# Mutating a minibinder against an ArsR family transcriptional regulator

The starting design is a helical minibinder of 89 residues that rests its second and third helices against an ArsR family transcriptional regulator from Bacillota. All structures and effects on binding described here come from computational prediction, not from laboratory measurement.

Target sequence: MEERSPEAVRGAVVQTAKALSDPARVQMLELIAHGRACCNLPTEPDTPDGVCVCELQEQLGLGQSLVSYHVRVLKEAGLVREAHRGRWTYYLLDVSGLAALRAFTQELAPVESQGLIKQDPTF

Starting design: NFSNLSKEEQNEIFKEITMKLLPSFDEDEASDLATFFIDLMEAGIDVDDKEEVVDALHDFAEVMFGSDDSREQIEAVYDEFMEAVRENQ

The two are predicted to dock like this:
Amino acid sequence: MEERSPEAVRGAVVQTAKALSDPARVQMLELIAHGRACCNLPTEPDTPDGVCVCELQEQLGLGQSLVSYHVRVLKEAGLVREAHRGRWTYYLLDVSGLAALRAFTQELAPVESQGLIKQDPTF
Amino acid sequence: NFSNLSKEEQNEIFKEITMKLLPSFDEDEASDLATFFIDLMEAGIDVDDKEEVVDALHDFAEVMFGSDDSREQIEAVYDEFMEAVRENQ
């Protein structure tokens, strides 16, 4: 059942675009989406597959207040969510926050079946 | 000059300016705004770009503290931040 108005969908697209209008936030979201594996971060059975503020600071080379601000902007846009373990907060991608943007880009430029992975055409 | 001050000394300067000009800010909020400005400088942001930096300071205060201070009030803070930076070069 479709319940979203075109106006609401456009509003969500604009909100997502504003959150992604800073190169640091784009890079931050990429780091968060890759989780702990992409940067050789420690992995433990009870550790969420997310990234904490101090790890974001190290990877981005940015100060804590600037990183906290950027993370907060992404969180308020619904693009990241928190998971808590002990005294640490880990940030994880919230894929539901990308739904409006994904639908928008698919409508403008439809992609064929997802069952195939494109590779270098010279192989 | 200003770049020779410690991060803590820089924070104290900007915190005092913030508390003077934005009486709605408590000491922790003023310190956080001060640190945000220092972080912008350390990240290599062109802090002489007044419009962009004032917008960033204003947005930071709204996002992090729910501040309803006007853009004009934030601009006054920026002007005094930059005066302090230039006087201590």

The binder sits on one target helix and the loop leading into it. From the binder's second helix, D39 hydrogen bonds to the backbone of target S65 and L66, while T35, F36 and L40 pack nearby. From the binder's third helix, D59, F60 and V63 gather around target Y69, and binder M64 lies against target S68 and R72. Each candidate is made from the working design, meaning the best one so far, and is compared with it.

Candidate 1. The mutation is K to R at position 20, in the binder's first helix, where the lysine has no lasting contact with the target. It is predicted to be tolerated, with no real gain, and is not kept. The arginine also stays clear of the target and preserves the positive charge, which probably explains the indifference. Elsewhere, binder V63 picks up a contact with target V73.

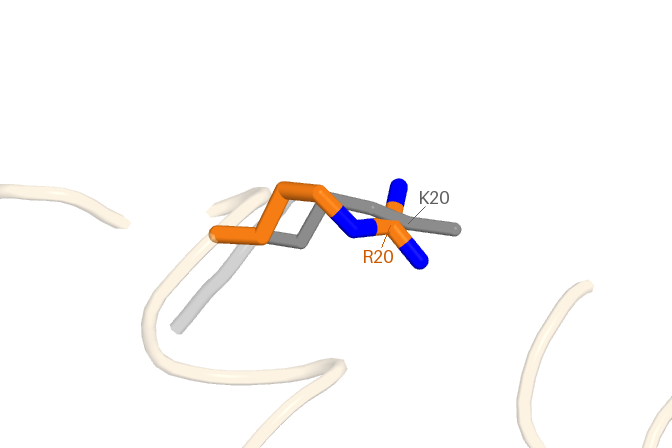
K to R at binder position 20, with no target residue near enough to draw; close-ups show the old side chain in gray, the new one in orange and any target residues in blue. Throughout, dashed lines are the polar contacts of just the one model drawn; a bond that most other predictions lack is treated as absent in the text.

Candidate 2. Two mutations come together, F to L at position 36 and M to I at position 64. The phenylalanine lies against target S65, L66 and Y69, and the methionine against target S68 and R72. Predicted affinity decreases sharply, so the working design stands. The variant cannot be placed reliably on the target, leaving its contacts unknown. Losing a broad ring and a long, flexible side chain may loosen the packing of both helices, although the two effects cannot be separated.

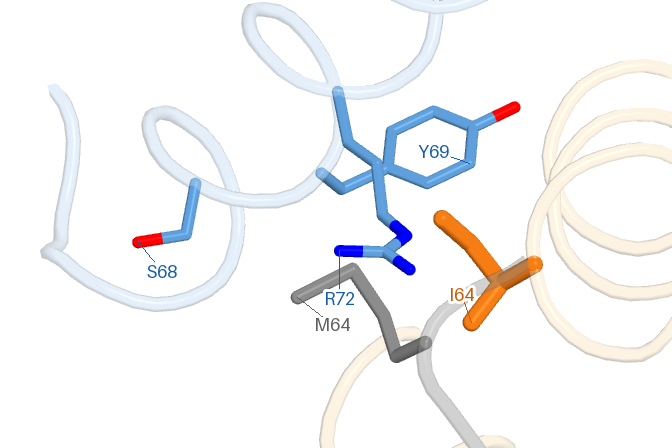
M to I at binder position 64, with target S68, Y69 and R72.

Candidate 3. This one changes D to F at position 39. The aspartate touches target G63 and L66 and hydrogen bonds to the backbone of target S65 and L66. The mutation is predicted to be severely damaging and is discarded. No dependable binding pose emerges. Backbone NH groups at the start of a helix lack partners within that helix, and a carboxylate suits them well. Phenylalanine cannot accept those hydrogen bonds and is much bulkier, which is the likely problem.

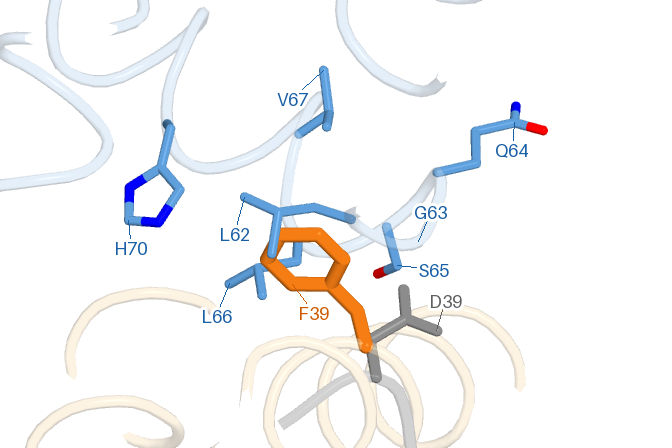
D to F at binder position 39, overlaid on the earlier design's pose, with target L62 through V67 and H70.

Candidate 4. The binder's last residue changes, Q to N at position 89, where the glutamine makes no regular contact with the target. Predicted affinity is essentially unchanged, and the glutamine stays. The asparagine is similarly uninvolved, so shortening this amide side chain seems to matter little. Binder V63 again gains a contact with target V73.

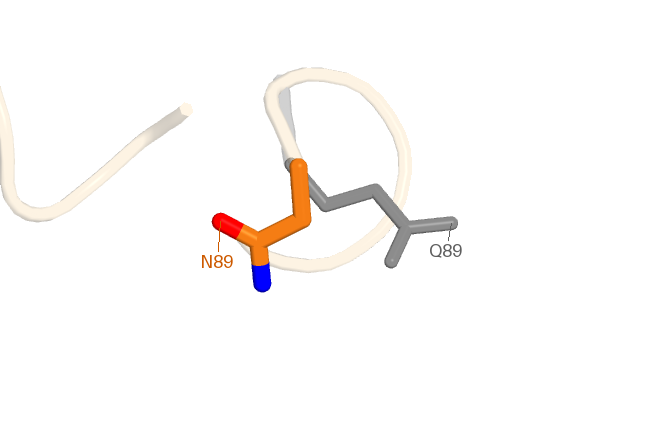
Q to N at binder position 89, with no target residue close enough to show.

Candidate 5. Here F to L at position 36 is paired with D to E at position 59. The phenylalanine spans target S65, L66 and Y69, while the aspartate packs against target Y69 and hydrogen bonds to it. The pair underperforms in silico by a wide margin, and neither mutation is kept. Binder E59 retains both interactions with the tyrosine, but binder L36 reaches only target S65 and L66, and binder D39 stops packing against target L66. The lost contact between aromatic rings is a plausible cause, though the longer glutamate may carry a cost too.

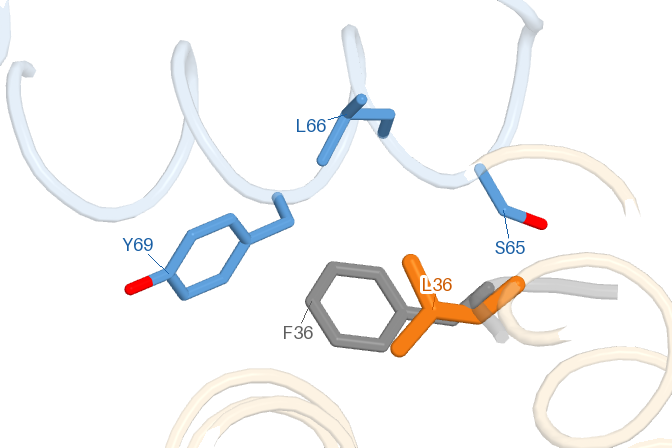
F to L at binder position 36, with target S65, L66 and Y69.

Candidate 6. The mutations are D to E at position 32 and D to S at position 39, both in the second helix. Binder D32 only grazes target S65, whereas binder D39 bonds to the backbone at the start of the target helix. A large decrease in predicted affinity follows, and both aspartates remain. Binder E32 grazes the target as before, but binder S39 merely brushes target S65 and L66, without the hydrogen bonds. Serine is short and uncharged, so position 39 is the likelier source of the loss, in line with candidate 3.

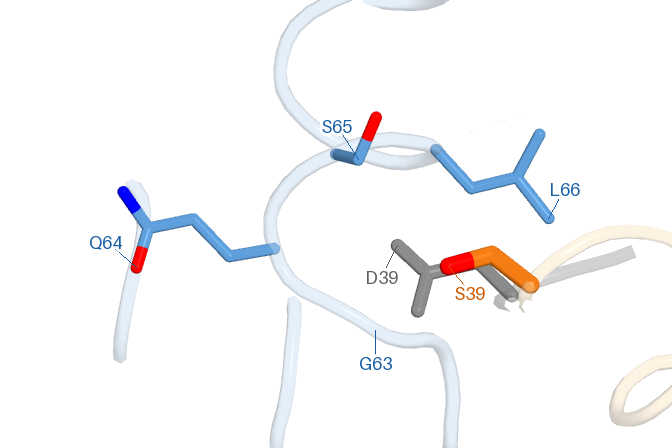
D to S at binder position 39, with target G63, Q64, S65 and L66.

Candidate 7. The mutation is T to N at position 35, in the second helix, where the threonine rests against target S65. This candidate outperforms the starting design in silico and becomes the working design. The asparagine makes only glancing contact with target S65, and binder V63 now reaches target V73. That added contact also appears in candidates 1 and 4 without benefit, so it is not a sufficient explanation. Removing a branched side chain beside the serine might let the helices settle more comfortably, but the contacts do not establish this.

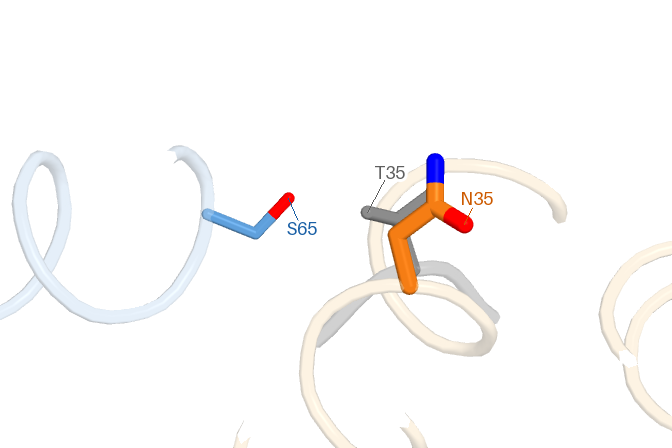
T to N at binder position 35, with target S65.

Candidate 8. The third helix takes D to M at position 59 and V to Y at position 63. The aspartate hydrogen bonds to target Y69. The valine sits among target Y69, R72 and V73, and its backbone hydrogen bonds to that arginine. Together the mutations are predicted to be highly damaging, and they are dropped. The resulting pose is too uncertain to interpret. Methionine probably gives up the bond to the tyrosine, and a large ring may crowd the space that valine fills; either could be responsible.

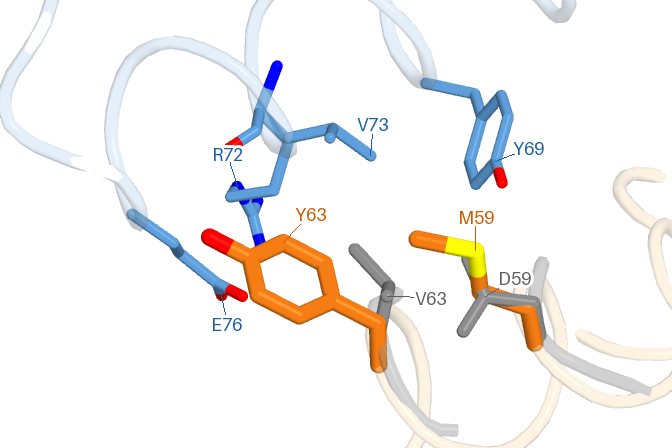
V to Y at binder position 63 and D to M at position 59, overlaid on the earlier design's pose, with target Y69, R72, V73 and E76.

Candidate 9. This one combines A to V at position 61, in the third helix, with N to Q at position 88, in the fourth. Neither original residue has a persistent contact with the target. Predicted affinity increases, and both mutations join N35 in the working design. The new residues also stay off the target, while binder L40 loses its contact with target L66 and binder V63 loses its backbone bond to target R72. These changes do not explain the gain. Valine might adjust the binder's internal packing behind the interface, but neither mutation is tested alone.

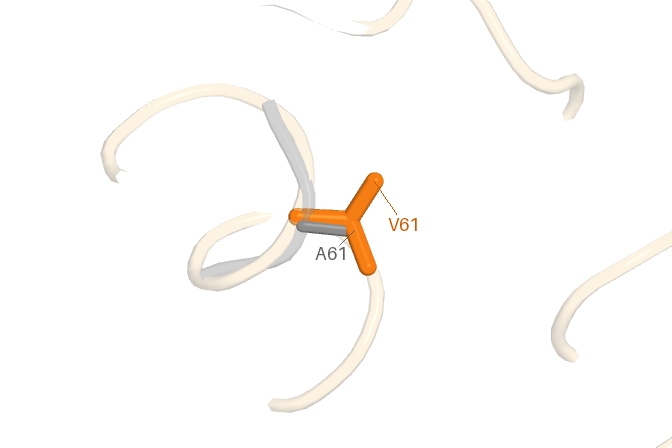
A to V at binder position 61, with no target residue within drawing distance.

Candidate 10. The mutations are F to R at position 36 and D to I at position 39. In the working design, the phenylalanine covers target S65, L66 and Y69, and the aspartate now bonds to the backbone of target Q64 as well as S65 and L66. In silico the candidate greatly underperforms, so it is set aside. It has no trustworthy placement on the target. A charge replaces an aromatic packing surface, and a hydrocarbon replaces a hydrogen bond acceptor, so both positions plausibly become mismatched.

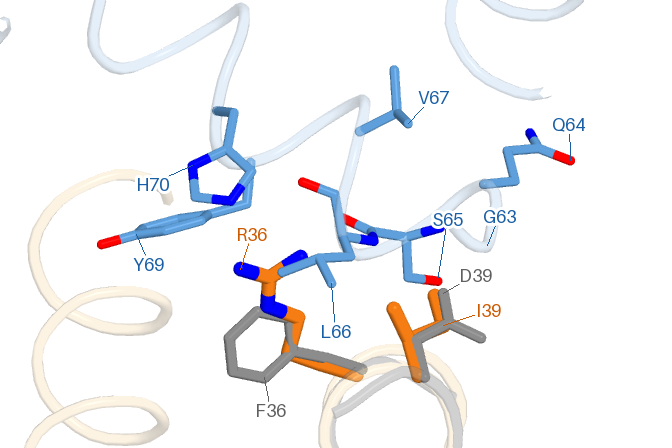
D to I at binder position 39 and F to R at position 36, overlaid on the earlier design's pose, with target G63 through V67, Y69 and H70.

Candidate 11. V to T at position 47, in a loop, accompanies A to K at position 56, in the third helix. Neither old side chain engages the target consistently. The combination is predicted to be tolerated but offers no clear advantage, and the working design is unchanged. Binder T47 remains away from the target, and binder K56 just reaches target D22. Opposite charges can attract, but such a slight contact is probably worth little in competition with water.

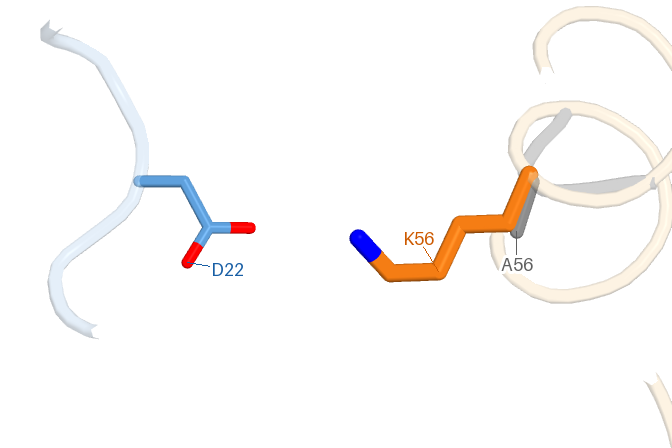
A to K at binder position 56, with target D22.

Candidate 12. The mutation is M to Q at position 64, where the binder's methionine now lies across target S68, Y69 and R72. Predicted affinity decreases steeply, and the methionine is retained. The glutamine forms a hydrogen bond to target R72 but loses the packing, and binder D39 loses its bond to the backbone of target Q64. Since the two side chains are similar in length, this single mutation suggests that nonpolar packing matters here. A new hydrogen bond need not repay the contact it displaces.

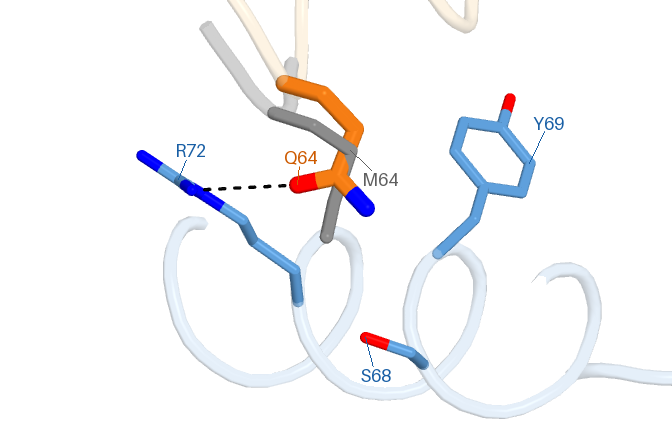
M to Q at binder position 64, with target S68, Y69 and R72.

Candidate 13. Two aromatic residues change, F to Q at position 36 and F to I at position 60. Both touch target Y69, and the first also meets target S65 and L66. The pair is predicted to be very damaging and is not carried forward. No well-defined complex is obtained. Removing both rings likely strips away much of the surface that cradles the tyrosine, although the share due to position 60 is unknown.

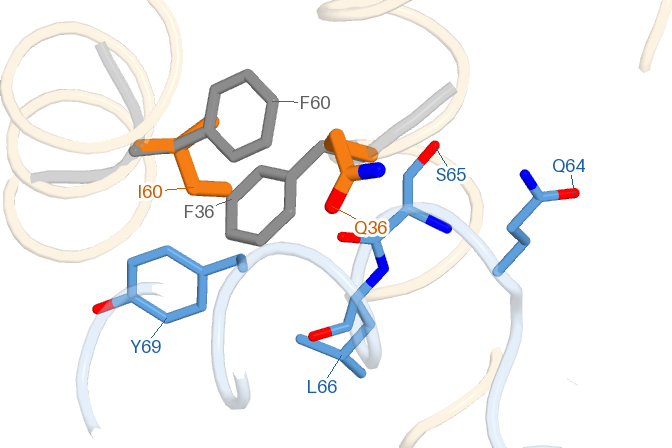
F to Q at binder position 36 and F to I at position 60, overlaid on the earlier design's pose, with target Q64, S65, L66 and Y69.

Candidate 14. This one changes F to H at position 37, a second-helix residue with no stable target contact. It performs about as well as the working design in silico and is not adopted. The histidine does not engage the target either. Consecutive residues in a helix point in different directions, which probably lets this position vary despite lying next to binder F36.

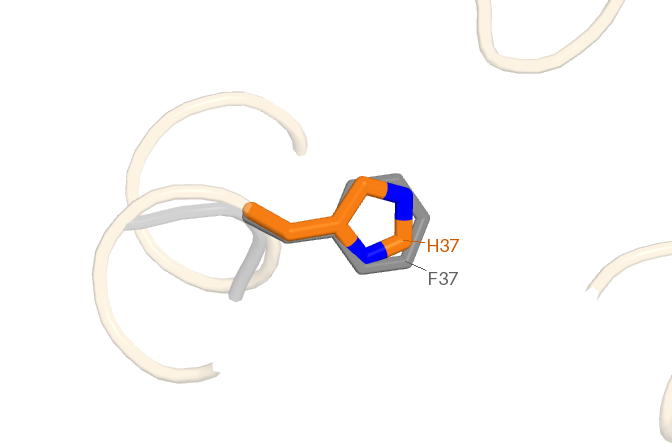
F to H at binder position 37, with no target residue near enough to appear.

Candidate 15. The mutation is F to L at position 14, in the first helix, where the ring has no sustained contact with the target. Predicted affinity holds roughly level, and the phenylalanine stays. The leucine is likewise off the interface, though binder L40 regains its contact with target L66. As in candidate 9, that contact does not appear decisive.

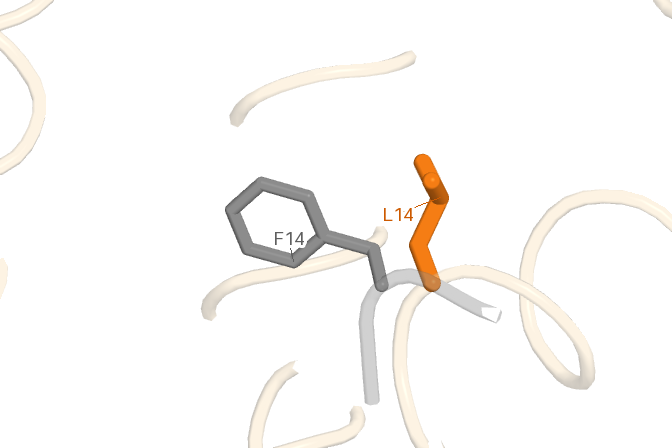
F to L at binder position 14, with no target residue close enough to draw.

Candidate 16. D to M at position 59 is combined with V to A at position 63. The aspartate hydrogen bonds to target Y69, and the valine contacts target Y69, R72 and V73. The candidate underperforms heavily in silico, leaving the working design in place. Its position on the target is unresolved. Alanine is unlikely to crowd anything, so excess bulk cannot explain both this result and candidate 8. The shared methionine is the simplest suspect, but alanine may also be too small to replace the valine's packing.

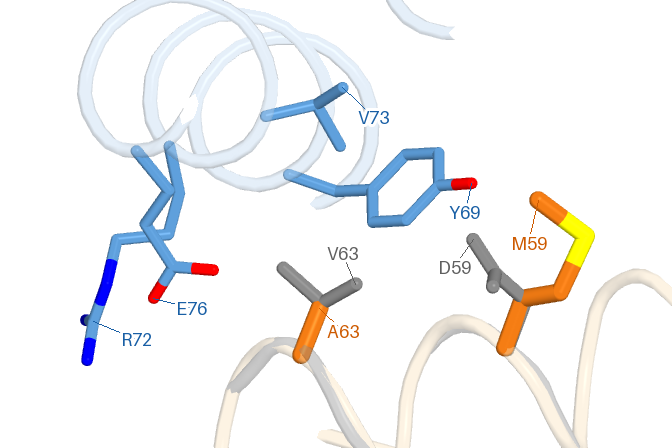
V to A at binder position 63 and D to M at position 59, overlaid on the earlier design's pose, with target Y69, R72, V73 and E76.

The best design overall is candidate 9, carrying T to N at position 35, A to V at position 61 and N to Q at position 88. It far outperforms the starting design in silico, and its interface is predicted with confidence.

Final design: NFSNLSKEEQNEIFKEITMKLLPSFDEDEASDLANFFIDLMEAGIDVDDKEEVVDALHDFVEVMFGSDDSREQIEAVYDEFMEAVREQQ

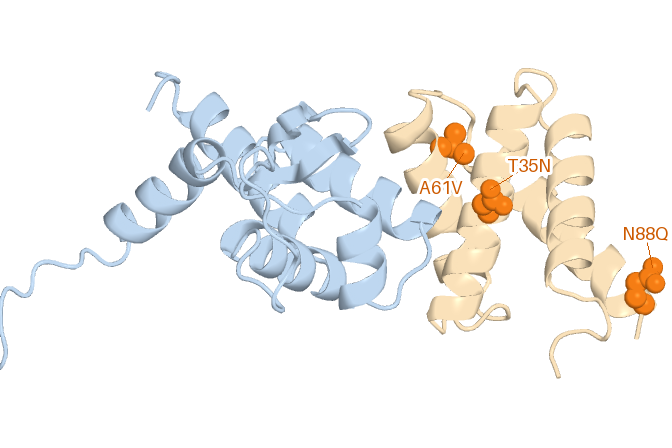
The final complex, with the target in pale blue, the binder in pale orange and the side chains that differ from the start as orange spheres.

For this target, the predictions favor a binder that holds two neighboring features. At the start of the target helix, they favor aspartate at binder position 39, accepting hydrogen bonds from the backbone of target Q64, S65 and L66. Around target Y69, they favor aromatic rings at binder positions 36 and 60, a short hydrogen bonding aspartate at 59, a compact nonpolar valine at 63, and a flexible methionine at 64 that also covers target S68 and R72. Single mutations support the roles of positions 39 and 64, while the others rest on paired mutations and modelled contacts.

The predicted gains come from the rim of the interface or outside it, with asparagine at binder position 35 and the pairing of valine at 61 with glutamine at 88. The predictions therefore favor keeping the central contacts and varying their surroundings. They argue against removing the binder's carboxylate at position 39, trading its nonpolar packing for polar groups, or resizing the side chains that enclose target Y69.